User: The target is a DUF7674 domain-containing protein from Desulfosporosinus acidiphilus: MNSFVVNLLKSHGNEELKNRIFSFYEGMATSDDDDIRNVLQVTLLEYLGDDKEILNTAYRYMGIYTKRQSDEIERFLGRK
The starting design is a nanobody: QVQLVESGGGLVQAGGTLKLSCAASGSIKGIIGMAWYRQAPGKQRELVASIFFSGRIKYADSVKGRFTISKDNAENTLYLRMNSLKPEDTAVYYCKALKRIRHNLPFYWGQGTQVTVSS
How does it sit?

Reply: It lies against a mostly helical face. Numbered sequentially, the binder's Ala35, Phe52, Lys96, Leu98 and Phe107 surround the target's Phe76. In CDR2, Arg56 and Lys58 meet an acidic patch, while CDR3 reaches toward the target's Arg37 and Tyr65. All structures and effects on binding here are computed predictions, not measurements.

User: With that as the template, how would you categorise aspartate in place of Gly33, alanine in place of Arg56 and lysine in place of Arg100?

Reply: Strongly affinity-reducing, by prediction. The variant has no reliable placement. In the template, Arg56 forms salt bridges with the target's Glu46 and Asp50, which alanine cannot make, but the three changes can't be separated.

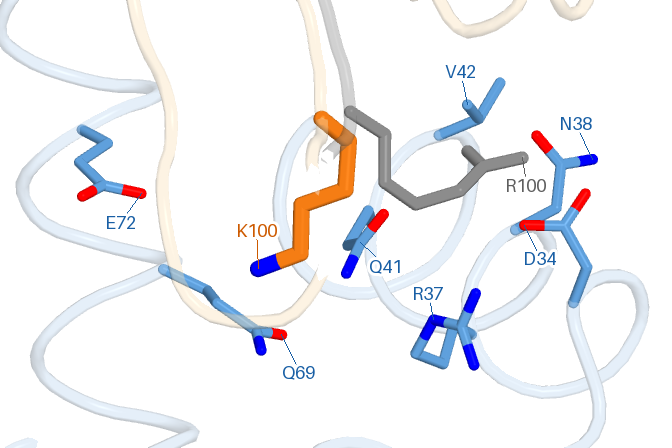
Lysine in place of Arg100, overlaid on the template's pose near the target's Asp34, Arg37 and Gln41, with the old side chain gray, the new orange and target residues blue. Dashes in these pictures mark polar contacts in a single prediction; some don't hold up in repeat predictions, and the text doesn't count them.

User: Should asparagine in place of Arg56 be avoided?

Reply: Yes, predicted binding drops. Asparagine hydrogen-bonds to the target's Glu46 but loses the salt bridges and the contact with its Tyr47. This acidic patch seems to want a long, positive side chain.

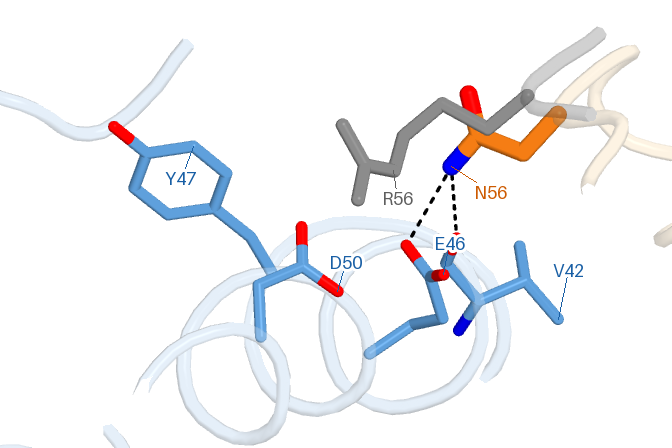
Asparagine in place of Arg56, with the target's Glu46, Tyr47 and Asp50.

User: How does serine in place of Arg102 alter recognition?

Reply: Predicted recognition is essentially unchanged, and the template stays. This CDR3 residue bonds to the target's Arg37 through its backbone, which serine does too.

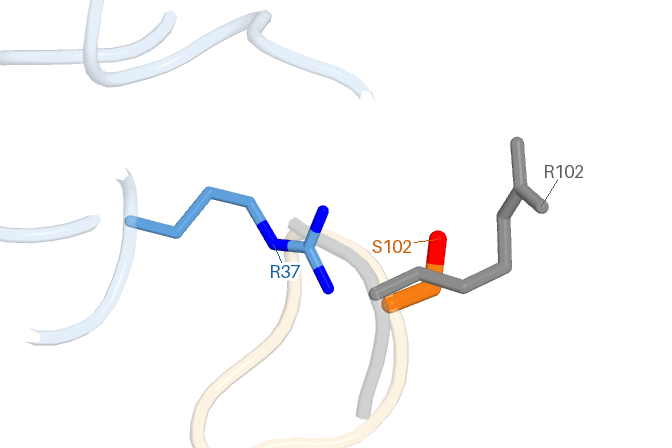
Serine in place of Arg102, with the target's Arg37.

User: What's your best estimate for lysine in place of Arg56, asparagine in place of Leu98 and tyrosine in place of Phe107?

Reply: Binding weakens greatly, by this estimate, and no convincing pose emerges. Lysine keeps the charge, but the other changes add polarity beside the target's Phe76, which may disturb the hydrophobic packing.

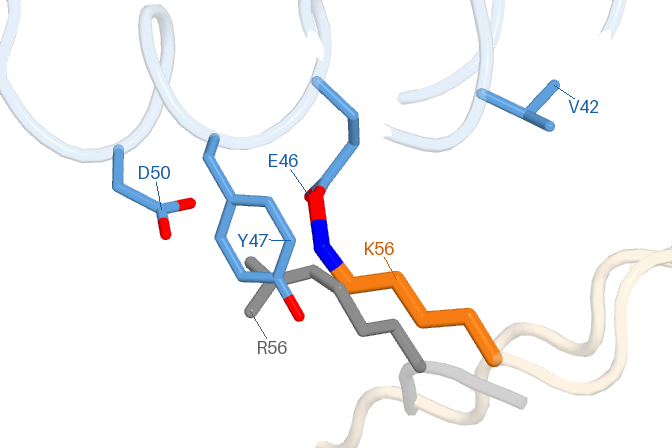
Lysine in place of Arg56, with the target's Glu46, Tyr47 and Asp50.

User: Categorise asparagine in place of Arg56, tyrosine in place of Ala97 and aspartate in place of His103.

Reply: Strongly affinity-reducing in the prediction. Aspartate pairs with the target's Arg37 but gives up histidine's contacts with its Ala29, Thr30, Tyr65 and Gln69. Tyr97 only grazes the target, and the salt bridges of Arg56 and Arg100 disappear.

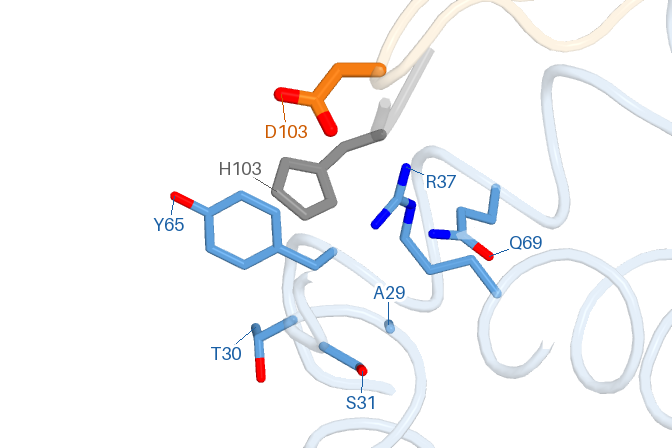
Aspartate in place of His103, with the target's Thr30, Arg37 and Tyr65.

User: Should I avoid leucine in place of Ile32, histidine in place of Phe52 and methionine in place of Leu105?

Reply: As a set, yes: predicted binding falls sharply, with no dependable pose. All three original residues fit closely against the target, Ile32 at its Val42, Phe52 between its Val42 and Leu77, and Leu105 at its Ile73. Shape may matter here.

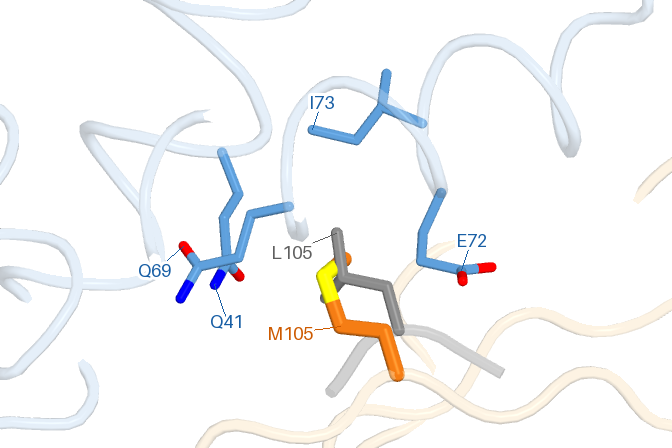
Methionine in place of Leu105, with the target's Gln41, Gln69, Glu72 and Ile73.

User: What happens to recognition with lysine in place of Ile32, isoleucine in place of Phe52 and threonine in place of Arg100?

Reply: It worsens in the prediction. Lysine gains a salt bridge to the target's Asp34, and isoleucine keeps phenylalanine's partners. Threonine, though, loses arginine's bonds to the target's Asp34, Asn38 and Gln41, perhaps because it is too short.

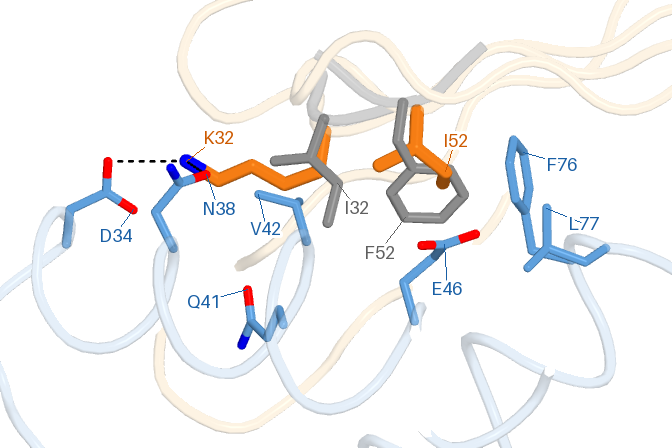
Isoleucine in place of Phe52 and lysine in place of Ile32, with the target's Asp34, Val42 and Phe76.

User: Would alanine in place of Arg56, tyrosine in place of Arg100 and methionine in place of Asn104 strengthen, weaken or preserve binding?

Reply: Weaken it, by this estimate. Alanine leaves the acidic patch, tyrosine trades arginine's polar network for a bond to the target's Arg37, and methionine hardly reaches the surface.

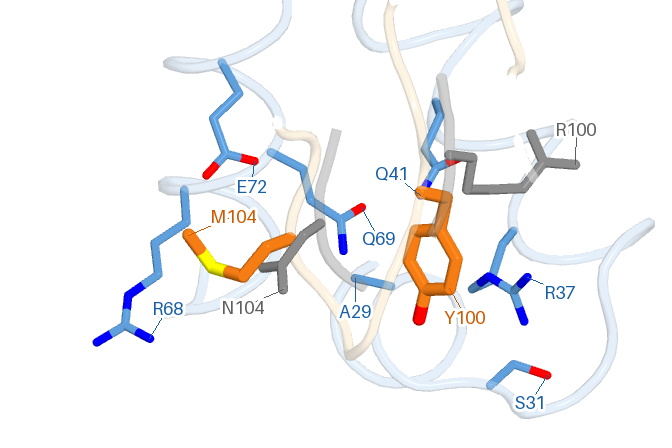
Tyrosine in place of Arg100 and methionine in place of Asn104, with the target's Arg37, Arg68 and Glu72.

User: Which category fits tyrosine in place of His103?

Reply: Affinity-enhancing, by prediction, so this becomes the template. Like histidine, tyrosine rests against the target's Thr30 and Tyr65. It drops the bond to the target's Ala29 but adds contact with its Arg37 and a hydrogen bond to its Asp32. A longer aromatic with a polar tip seems to fill the site better.

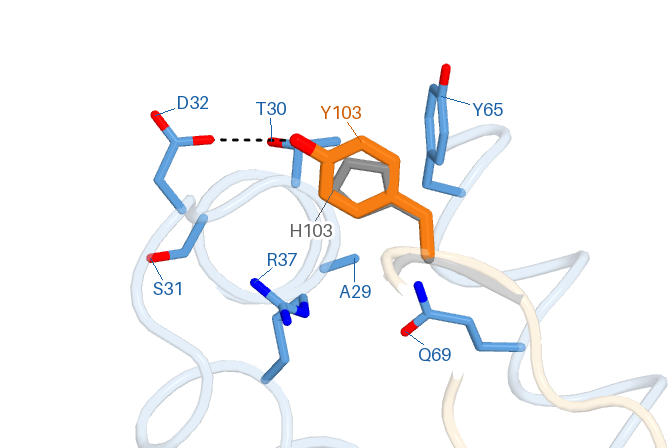
Tyrosine in place of His103, with the target's Thr30, Asp32, Arg37 and Tyr65.

User: Is there reason to avoid methionine in place of Arg56, tyrosine in place of Leu98 and arginine in place of Phe107?

Reply: Yes, predicted binding drops steeply and the pose is uncertain. The variant removes a charge facing the acidic patch and alters two neighbours of the target's Phe76; either could contribute.

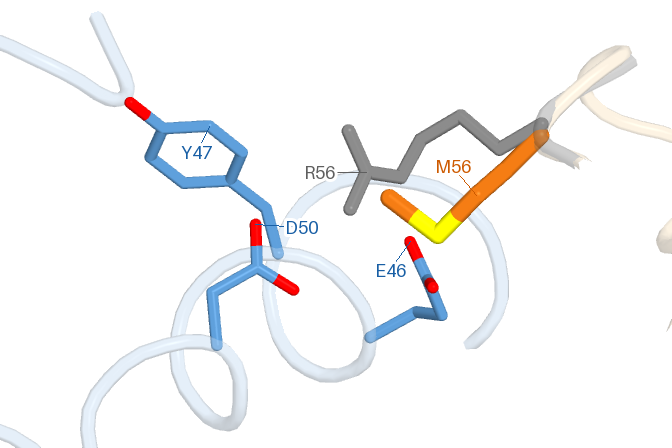
Methionine in place of Arg56, overlaid on the template's pose near the target's Glu46, Tyr47 and Asp50.

User: How does arginine in place of Phe52 affect recognition?

Reply: Predicted recognition is far worse. Arginine forms a salt bridge with the target's Glu46, but loses its Val42 and Phe76 and sits near its positive Arg79. The new charge pair apparently can't replace the hydrophobic contact.

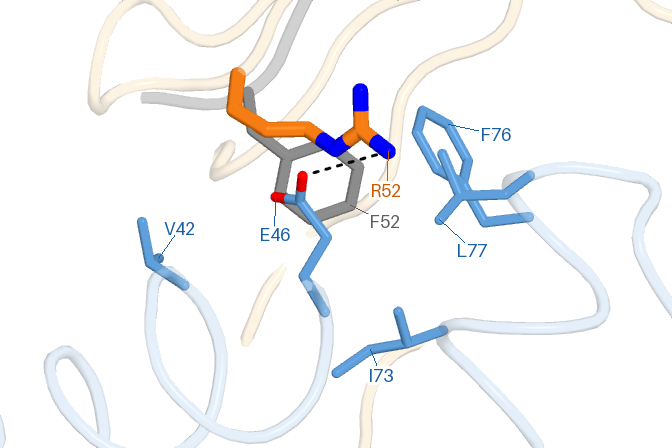
Arginine in place of Phe52, with the target's Val42, Glu46, Phe76 and Leu77.

User: Your estimate for valine in place of Ser54, tryptophan in place of Ala97 and threonine in place of Arg100?

Reply: Binding is expected to weaken. Valine still touches the target's Val42 but loses serine's bond to that backbone, and tryptophan adds little contact. Threonine keeps only a bond to the target's Gln41, while Tyr103 loses several contacts.

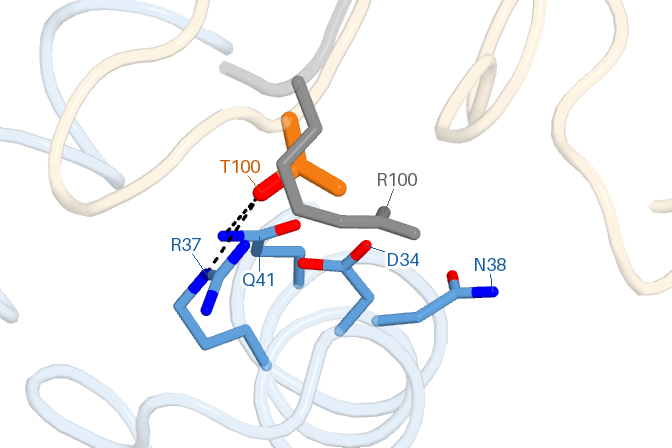
Threonine in place of Arg100, with the target's Asp34, Arg37, Asn38 and Gln41.

User: How would you class lysine in place of Leu98?

Reply: Strongly affinity-reducing, by prediction, with no trustworthy pose. Leucine lies against the target's Phe76, where a charge is probably costly to bury.

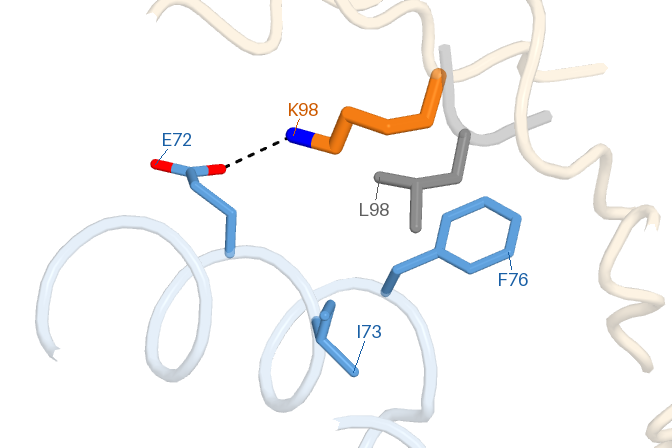
Lysine in place of Leu98, with the target's Glu72, Ile73 and Phe76.

User: Should valine in place of Ala35 be avoided?

Reply: Yes, predicted binding falls a long way. Valine still touches the target's Phe76, and only Arg100's bond to its Gln41 is lost. The contacts don't explain so large a drop, though crowding might.

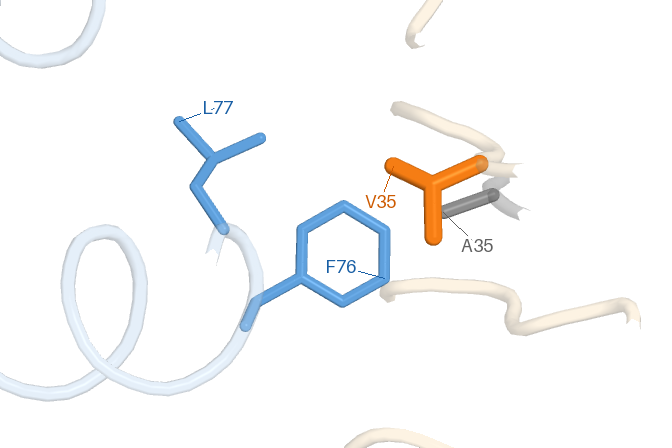
Valine in place of Ala35, with the target's Phe76 and Leu77.

User: What does proline in place of Ala97 do to recognition?

Reply: It worsens greatly in the prediction, leaving no settled pose. Alanine only brushes the target's Phe76, so proline may instead distort the backbone at the base of CDR3.

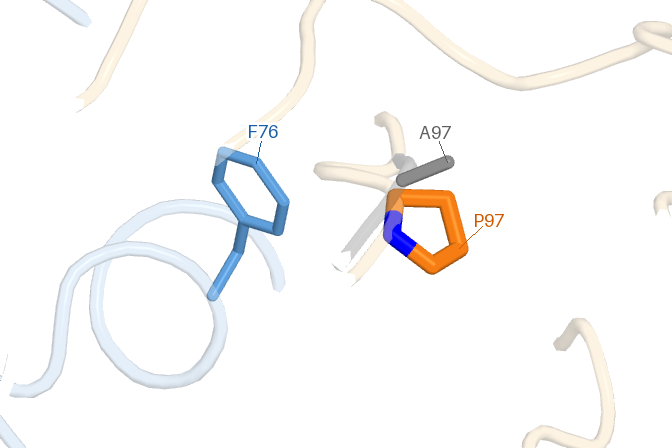
Proline in place of Ala97, overlaid on the template's pose near the target's Phe76.

User: Can you estimate the effect of asparagine in place of Phe53, glutamine in place of Arg100 and asparagine in place of Phe107?

Reply: Binding strengthens, by this estimate, and the variant becomes the template. Position 53, previously without a stable partner, bonds to the target's Asn38. Glutamine loses the salt bridge but bonds to the target's Asp34 backbone, Arg37 and Gln41, removing a like-charge pairing with that arginine. Asn107 stays against the target's Phe76 and bonds to its Glu72. A few bonds elsewhere are lost, and no single change can take the credit.

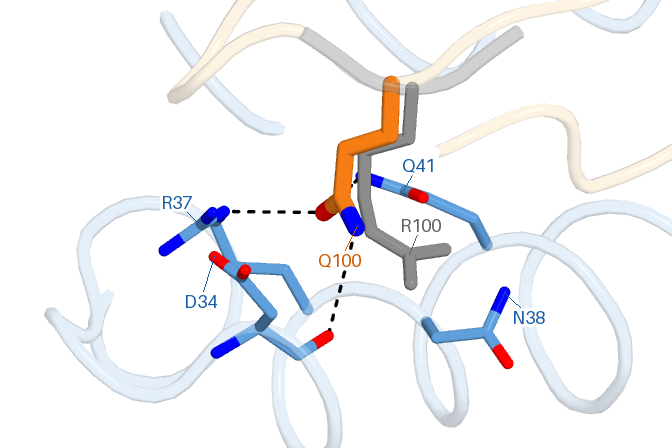
Glutamine in place of Arg100, with the target's Asp34, Arg37, Asn38 and Gln41.

User: Categorise threonine in place of Ile28.

Reply: Affinity-neutral, by prediction, so the template stays. Neither side chain at this CDR1 position makes lasting contact with the target.

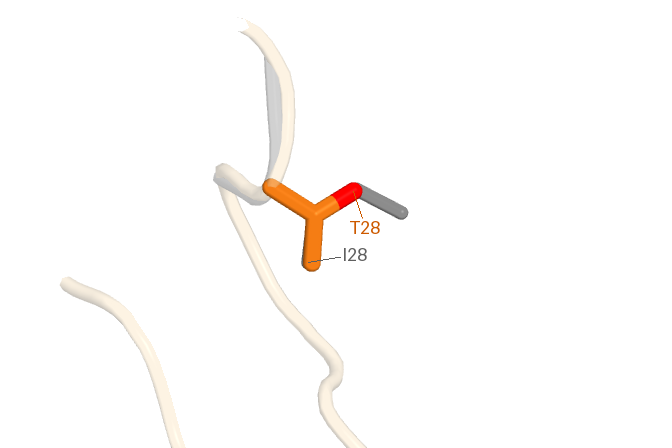
Threonine in place of Ile28, with no target residue close enough to show.

User: Should I avoid alanine in place of Lys99, glycine in place of Arg102 and valine in place of Pro106?

Reply: No, together they boost predicted binding and are carried forward. Glycine keeps the backbone bond to the target's Arg37, though the salt bridge that Arg102 makes with its Asp32 in this template is gone. Positions 99 and 106 have no stable contacts before or after. Leu98 now also reaches the target's Glu72 and Ile73, suggesting that the loop settles differently.

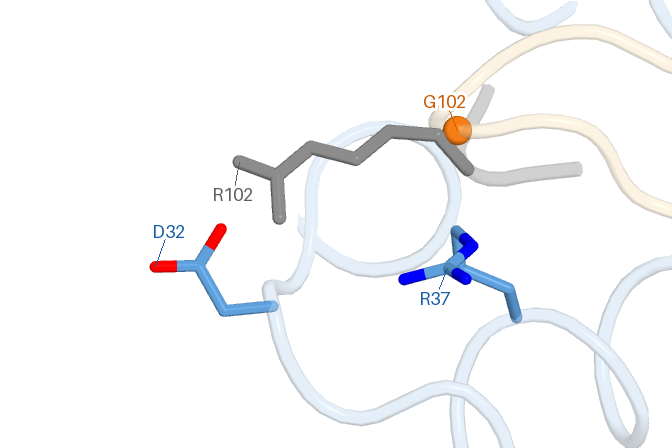
Glycine in place of Arg102, with the target's Asp32 and Arg37.

User: Which design is best overall?

Reply: That last variant, with a confidently modelled interface and far better predicted binding than the start: QVQLVESGGGLVQAGGTLKLSCAASGSIKGIIGMAWYRQAPGKQRELVASIFNSGRIKYADSVKGRFTISKDNAENTLYLRMNSLKPEDTAVYYCKALAQIGYNLVNYWGQGTQVTVSS

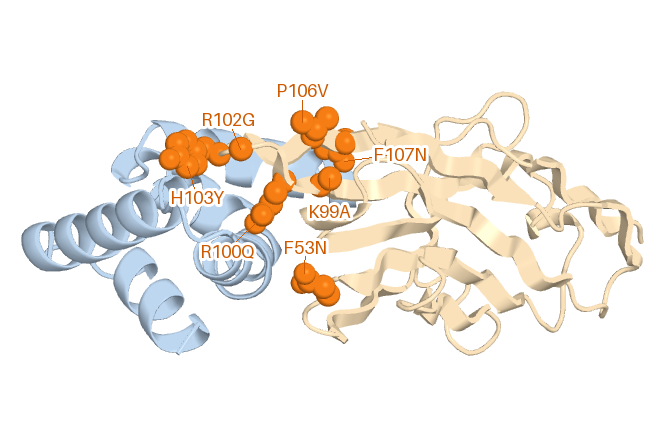
The final complex, with the target pale blue, the binder pale orange and side chains that differ from the start as orange spheres.

User: What does this target want from a binder?

Reply: The predictions favor close nonpolar packing around the target's Phe76, from a small Ala35, a hydrophobic Phe52 and an uncharged Leu98, with Leu105 against its Ile73. They favor Arg56 and Lys58 facing its Glu46 and Asp50, and tyrosine at binder position 103 beside its Thr30, Arg37 and Tyr65.

Around the edge, they favor neutral hydrogen-bonding side chains at binder positions 53, 100 and 107, tested only together, while position 102 seems to need just its backbone. They disfavor positive charge at 52 or 98, extra bulk at 35, proline at 97 and giving up the arginine at 56.